Side-chain replacements in a minibinder against an Actinomycetes general stress protein

Target, the general stress protein FMN-binding split barrel domain-containing protein from Actinomycetes (possibly one domain of it): MLITPALLDTALRIVRSHGVGFLATTDECGAPRVRPVQHLAVEDDATIWFATSPRSRKALDLRARPEVSYSVEDRPAVAYATLYARAETVDSEAESSARWDETLRPFFPAGPTGGDFLLVRLVPHRVEVLDFSAGVHPEPYGLVPAISVLRGAGSGPSQAGKSKL

Starting design, a 90-residue minibinder: SKKNYVTGDDAIEKLAFLVEASDKAGDTEQASALRDMADDLKGKRDQKEDDRIVDRAIDELADIAADPENTPEERQAGSDVWLRFVSIFI

Predicted structure:
């Protein structure tokens, strides 16, 4: 099912309703690794920002294999959204300073430019949503969530379009 | 405004609360591990010690969060700090 602006709006509501999502990365053997992440910001195009230690396993995974997914559940709404995204590490003093909040300093004592504050953005190219409280589900109870392909898919090395003959 | 996550200042306060609870229970090993983590967040310890402190304290925070003998407030504080550290370091 193809996409409407309303589906992106539903995904944004779900992602913005909770400050924690589950980030799935790929380890060096191709297996998934999943952990909670507290995002710092969610942009109107569903770009997600978070910070982590550059020595964490998630940081090592996403630098080597940047295709990731990020999922947020809104259990009271019987809803979830999953963003399929390319992770990008951001090495920009301007962006680090813009995303910095002084309440982060205990975790990152060298501050936004000191080298232990790794800023990451997730640039989604596809979103999937199931939201029963908003009626976003295929009929009758669909085995496939509603899907939105976000503009800009394929701008970079991502790939894989399926060709049909 | 950040609503669903623990800031560094909040983590320091929650750790201080858990240190006091551990001391009152006589669990000196737990109190010591949590105090070391709080000192780390205050910038009083070097970076290499920080990695070891995080590993030890994550285990203690998980134990606090899971122990039915702890109050709901103690379990919630343990879970909140645990989640913050996992989000950043694991």
């Amino acid at each position: 099912m193809l996409i409407t602006p309303a589906l992106l709006d539903t995904a944004l509501r779900i992602v913005r309703s909770h400050g924690v999502g589950f980030l799935a990365t790929t380890d060096e053997c191709g297996a998934p690794r999943v952990r909670p992440v507290q995002h710092l910001a969610v942009e109107d195009d569903a770009t997600i920002w978070f910070a982590t230690s550059p020595r964490s396993r998630k940081a090592l995974d996403l630098r080597a294999r940047p295709e990731v997914s990020y999922s947020v559940e809104d259990r009271p709404a019987v809803a979830y959204a999953t963003l399929y995204a390319r992770a990008e590490t951001v090495d920009s003093e301007a962006e680090s300073s813009a995303r910095w909040d002084e309440t982060l300093r205990p975790f990152f004592p060298a501050g936004p430019t000191g080298g232990d504050f790794l800023l990451v953005r997730l640039v989604p190219h596809r979103v999937e949503v199931l939201d029963f409280s908003a009626g976003v589900h295929p009929e009758p109870y669909g085995l496939v969530p509603a899907i939105s392909v976000l503009r800009g898919a394929g701008s970079g090395p991502s790939q894989a379009g399926k060709s049909k003959l | 405004s950040k609503k669903n996550y623990v800031t560094g200042d909040d983590a320091i306060e929650k750790l201080a609360f858990l240190v006091e609870a551990s001391d009152k229970a006589g669990d000196t090993e737990q109190a010591s591990a949590l105090r070391d983590m709080a000192d780390d967040l205050k910038g009083k310890r070097d970076q290499k010690e920080d990695d070891r402190i995080v590993d030890r304290a994550i285990d203690e925070l998980a134990d606090i969060a899971a122990d039915p003998e702890n109050t709901p407030e103690e379990r919630q504080a343990g879970s909140d700090v645990w989640l913050r550290f996992v989000s950043i370091f694991i």

The target site spans strand residues V20, R35 to Q38, L40, A51 and T52, a loop and helix from S53 to K58, and a largely nonpolar stretch from D101 to P109. All structures and outcomes here are computed, and none has been checked by experiment. Each round makes one replacement in the best design so far and is judged against that design.

Round 1 changes F to M at position 89 and is predicted to weaken binding. In the starting design, F89 of the binder's fourth helix rests against target S53. With methionine, the binder cannot be placed reliably, so the rigid ring may provide support that a flexible chain lacks.

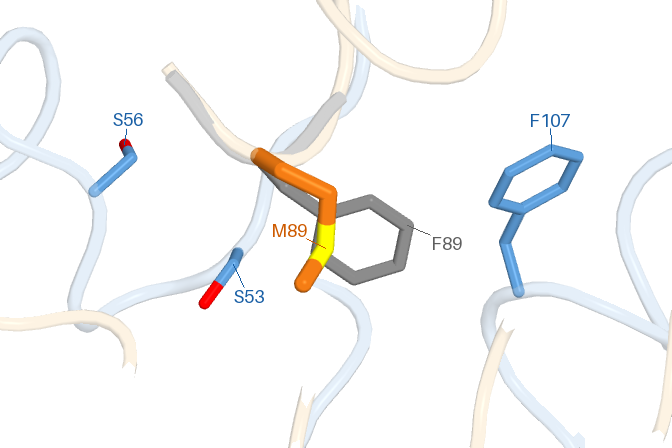
F to M at position 89, with the old side chain in gray, the new one in orange, and target S53, S56 and F107 in blue. Here and below, any dashes link polar atoms that lie close in one sampled model; the text goes by what most predictions agree on, which may be fewer bonds.

In round 2, G to F at position 8, computed binding goes down. G8, in the binder's first helix, makes a backbone-to-backbone hydrogen bond with target T103. The variant has no dependable bound arrangement, perhaps because so close an approach leaves no room for a ring.

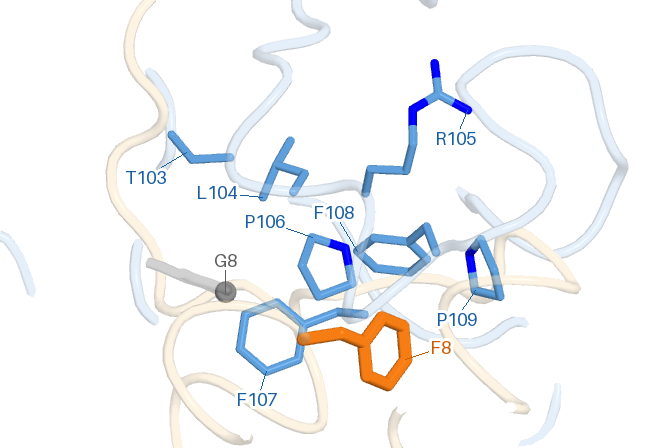
G to F at position 8, laid onto the earlier design's pose, with target T103 to P109.

L to E at position 83, in round 3, is computed to be highly unfavorable. The leucine, on the fourth helix, covers target V20 and P36, whereas the glutamate variant finds no clear placement. Burying a charge against these nonpolar residues is probably costly.

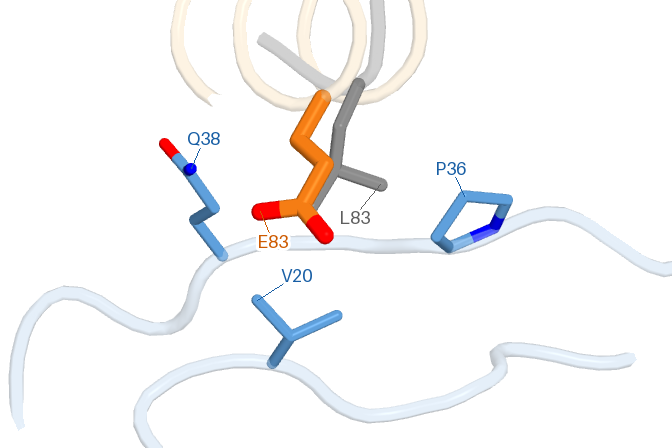
L to E at position 83, with target V20, P36 and Q38.

Round 4 tries V to L at position 86, which is expected to reduce affinity sharply. V86 lies against target P36 from the same helix, and with leucine the modelled complex becomes uncertain. Both side chains are nonpolar, so length or branching is the likely problem.

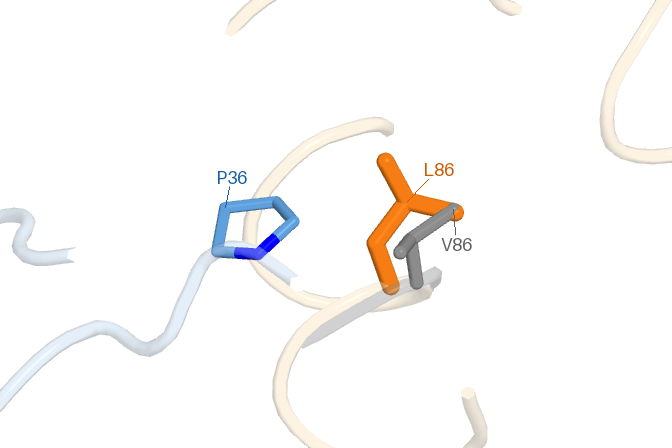
V to L at position 86, beside target P36.

With F to W at position 85 in round 5, computed binding stays about level. Either ring contacts target F107. Elsewhere, binder K3 gains a salt bridge to target D101, and the backbones of binder V6 and I88 gain hydrogen bonds to target Q38 and K58, respectively. These bring no net benefit, and F85 stays.

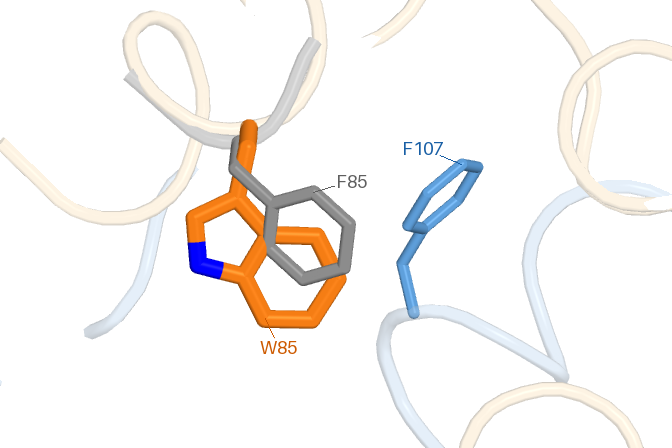
F to W at position 85, beside target F107.

Round 6, F to I at position 89, underperforms by a wide margin in silico. Phenylalanine touches target S53, but isoleucine leaves the binder's placement in doubt. Taken with methionine, this suggests that hydrophobicity alone cannot stand in for the ring.

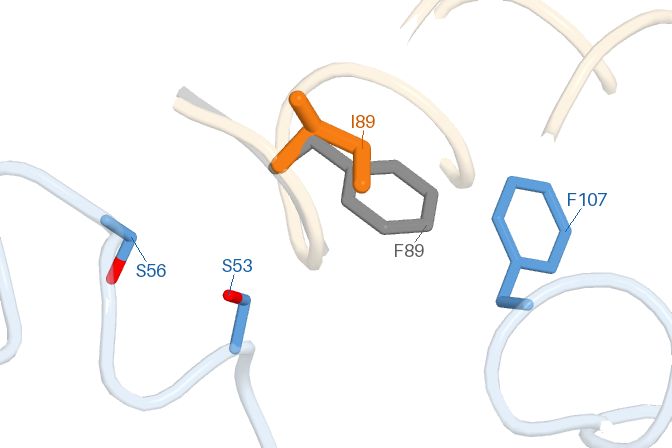
F to I at position 89, with target S53, S56 and F107.

Round 7 makes the replacement L to V at position 83, and computed binding falls. Leucine's packing against target V20 and P36 gives way to an uncertain complex. Simply keeping this position nonpolar appears insufficient.

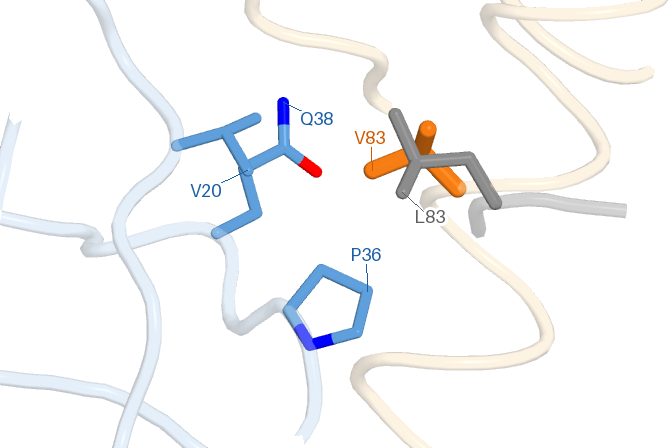
L to V at position 83, with target V20, P36 and Q38.

In round 8, R to A at position 84 is predicted to strengthen binding greatly. The arginine, on the fourth helix, hydrogen-bonds to target Q38 and leans on F107, while alanine keeps only the F107 contact. Target Q38 now bonds to the backbone of binder V6, binder K3 pairs with target D101, and binder D9 meets target T103. The V6 and K3 contacts also appear in round 5 without benefit, so relief from a bulky, charged group in a tight space is a more plausible cause. A84 is carried forward.

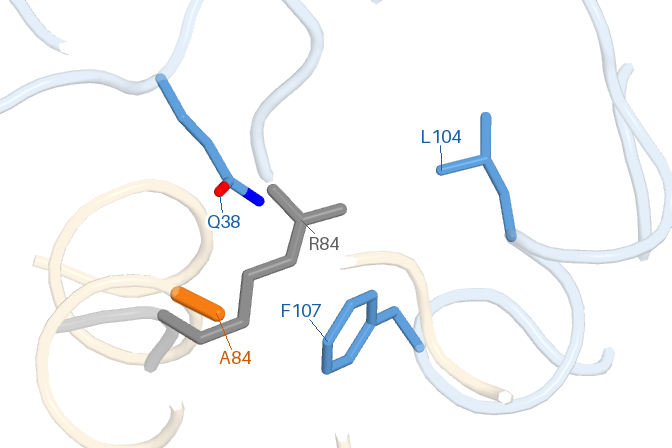
R to A at position 84, with target Q38, L104 and F107.

Y to L at position 5, in round 9, leaves predicted affinity about the same. From the binder's opening loop, tyrosine reaches target Q38, L40 and L104, and leucine reaches only Q38 and L40. Binder N4 picks up target G19, while binder K3 loses its salt bridge. The ring seems dispensable, though Y5 is retained.

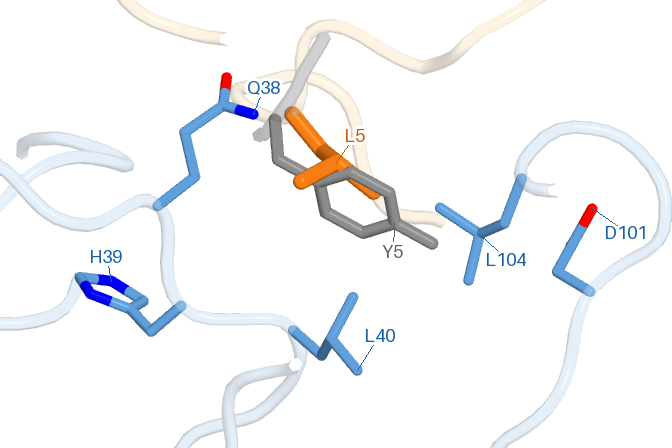
Y to L at position 5, with target Q38, H39, L40, D101 and L104.

Round 10 changes I to W at position 88 and is computed to be unfavorable. The isoleucine, late in the fourth helix, sits against target F107 and F108 while its backbone bonds to T52 and S53. Tryptophan preserves all this and adds target Q38, L40, A51 and L104. However, binder S87 trades its bond to the backbone of target Q38 for one to the side chain, and binder D9 and I12 lose target T103 and P106. The larger ring may unsettle its neighbors.

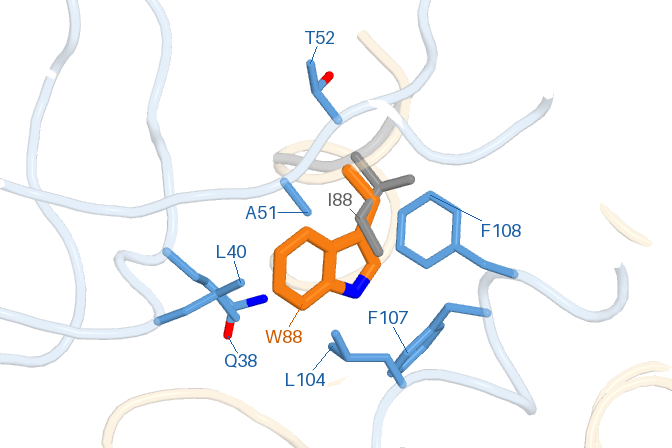
I to W at position 88, with target Q38, L40, A51, T52, L104, F107 and F108.

With A to L at position 11 in round 11, computed binding drops steeply. Both residues touch target F107 from the first helix, but with leucine present, binder L41 and F85 lose their hold on that ring. A small residue here probably lets several helices share it.

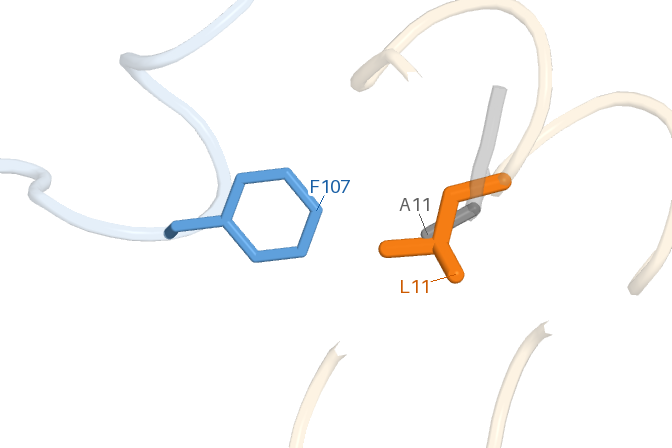
A to L at position 11, beside target F107.

Round 12, L to T at position 83, is expected to enhance affinity. Leucine contacts target V20 and P36, and threonine here contacts only V20, so the contacts do not explain the gain. Similarly shaped valine fares worse in round 7, but that variant still has R84, so either the hydroxyl or the changed neighbor could matter. T83 joins A84 in the best design so far.

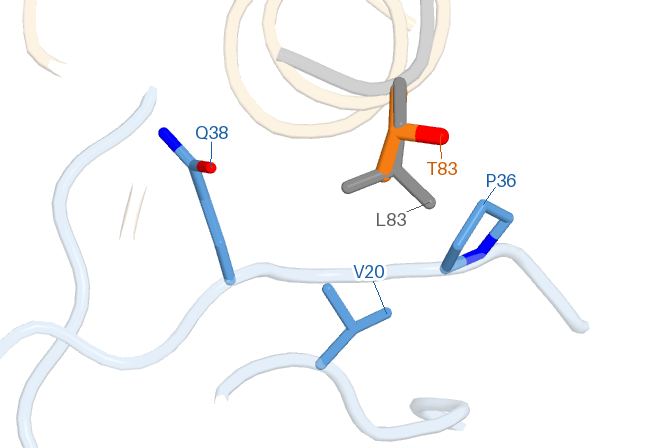
L to T at position 83, with target V20, P36 and Q38.

In round 13, A to G at position 84 underperforms in silico. Alanine rests on target F107, whereas glycine only grazes Q38 and F107. New contacts from binder S87 and F89 do not make up the difference. Alanine may be small enough to fit while supporting the helix better than glycine.

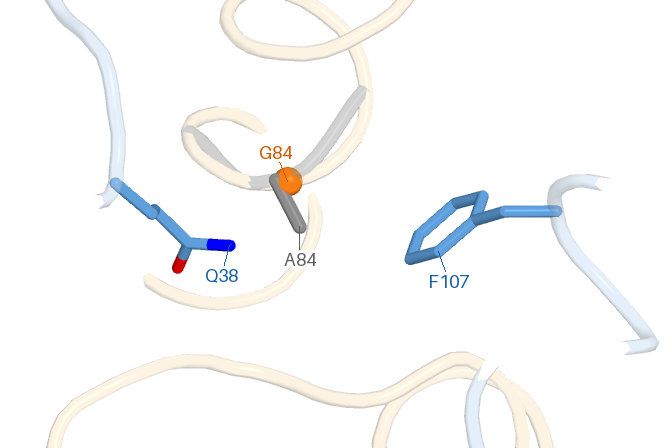
A to G at position 84, with target Q38 and F107.

S to I at position 87, in round 14, is predicted to weaken binding severely. The serine lies against target V37 and hydrogen-bonds to the backbone of Q38, while its own backbone bonds to target K58. No reliable complex emerges with isoleucine, which lacks the hydroxyl and is probably too bulky this close to the strand.

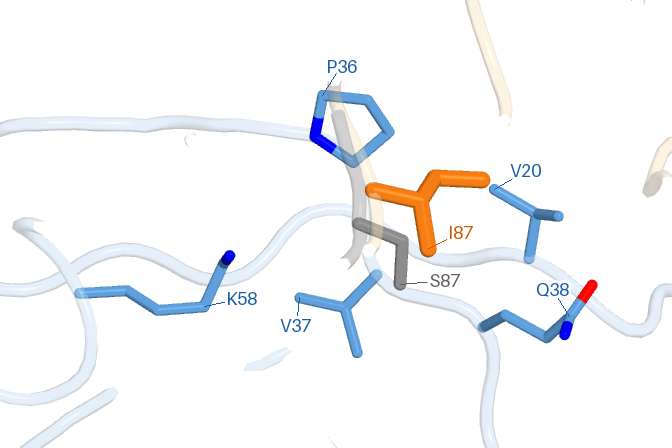
S to I at position 87, with target V20, P36, V37, Q38 and K58.

Round 15 tries D to R at position 50, and computed binding goes up. The aspartate, on the third helix, has no lasting contact with the target. Arginine hydrogen-bonds to the backbone of target P106 and F107 and lies along P109. Its long reach and hydrogen-bond donors likely suit these carbonyls, which aspartate cannot satisfy. The backbone of binder S87 also gains a bond to target T52, while binder D9 and A84 lose their contacts. R50 is kept.

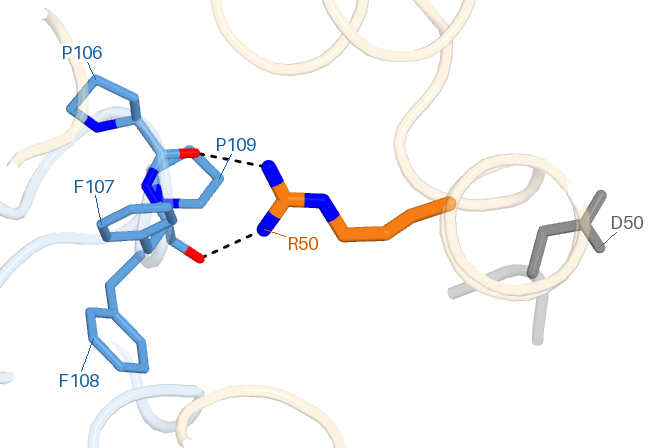
D to R at position 50, with target P106, F107, F108 and P109.

In round 16, T to L at position 7 is expected to reduce affinity greatly. This loop threonine touches target T103, and leucine extends to L104 as well. Binder N4 and Q47 gain contacts, but binder K3, T83 and S87 lose their links to target D101, P36 and T52, respectively. The added bulk may shift how the binder sits.

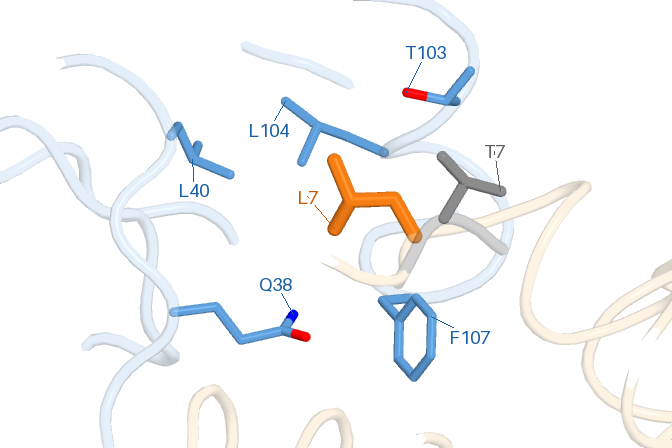
T to L at position 7, with target Q38, L40, T103, L104 and F107.

Round 17, Y to W at position 5, makes little difference to computed binding. Tryptophan keeps tyrosine's contacts with target Q38, L40 and L104 and adds a hydrogen bond to the L40 backbone. The position appears to accept various large hydrophobic residues, and Y5 remains.

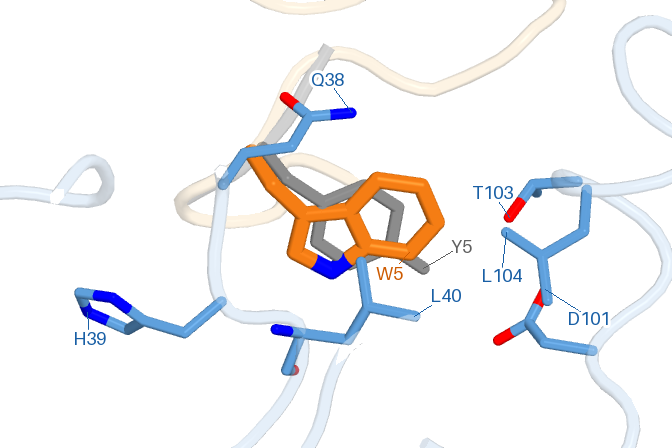
Y to W at position 5, with target Q38, H39, L40, D101, T103 and L104.

I to M at position 90, in round 18, performs about equally in silico. Either terminal residue forms a backbone-to-backbone hydrogen bond with target R57, which probably explains why the side chain matters little. I90 stays.

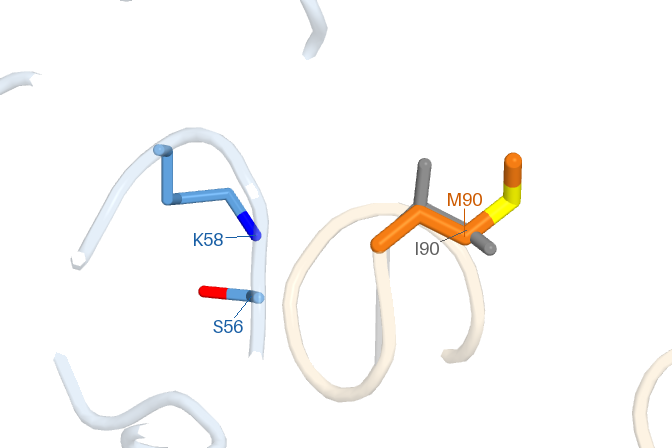
I to M at position 90, with target S56 and K58.

The best design overall comes from round 15 and combines R to A at position 84, L to T at position 83 and D to R at position 50. It far outperforms the start in silico, and its interface is predicted with confidence.

Final sequence: SKKNYVTGDDAIEKLAFLVEASDKAGDTEQASALRDMADDLKGKRDQKERDRIVDRAIDELADIAADPENTPEERQAGSDVWTAFVSIFI

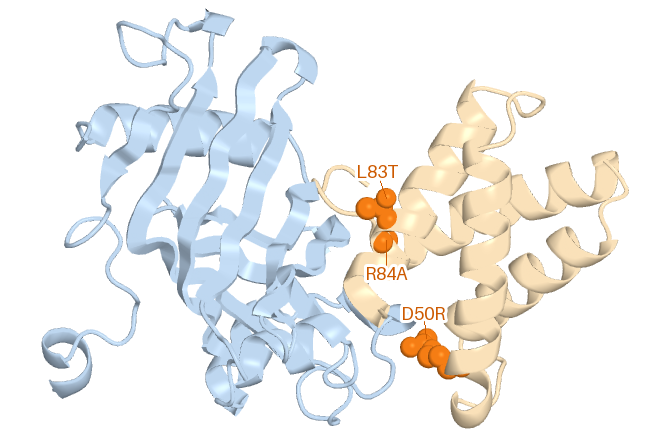
The whole final complex, with the target in pale blue, the binder in pale orange and side chains that differ from the start as orange spheres.

Against this target, the predictions favor a binder that surrounds target F107 with nonpolar side chains, here A11, L41, F85, I88 and F89, while the backbone of its last residues bonds to target T52, S53, R57 and K58. They favor small residues where the chains come close: glycine at binder position 8, alanine at 11 and 84, and serine at 87. Threonine is preferred at 7 and 83, valine at 86, isoleucine at 88 and phenylalanine at 89. Arginine at 50 suits the backbone of target P106 and F107, and binder K3 and D51 form salt bridges with target D101 and R55. Binder positions 5, 85 and 90 tolerate the hydrophobic alternatives tried.

The predictions disfavor glutamate or valine at binder position 83, arginine or glycine at 84, methionine or isoleucine at 89, and extra bulk at 7, 8, 11, 86, 87 or 88, even where the larger side chain touches more of the target.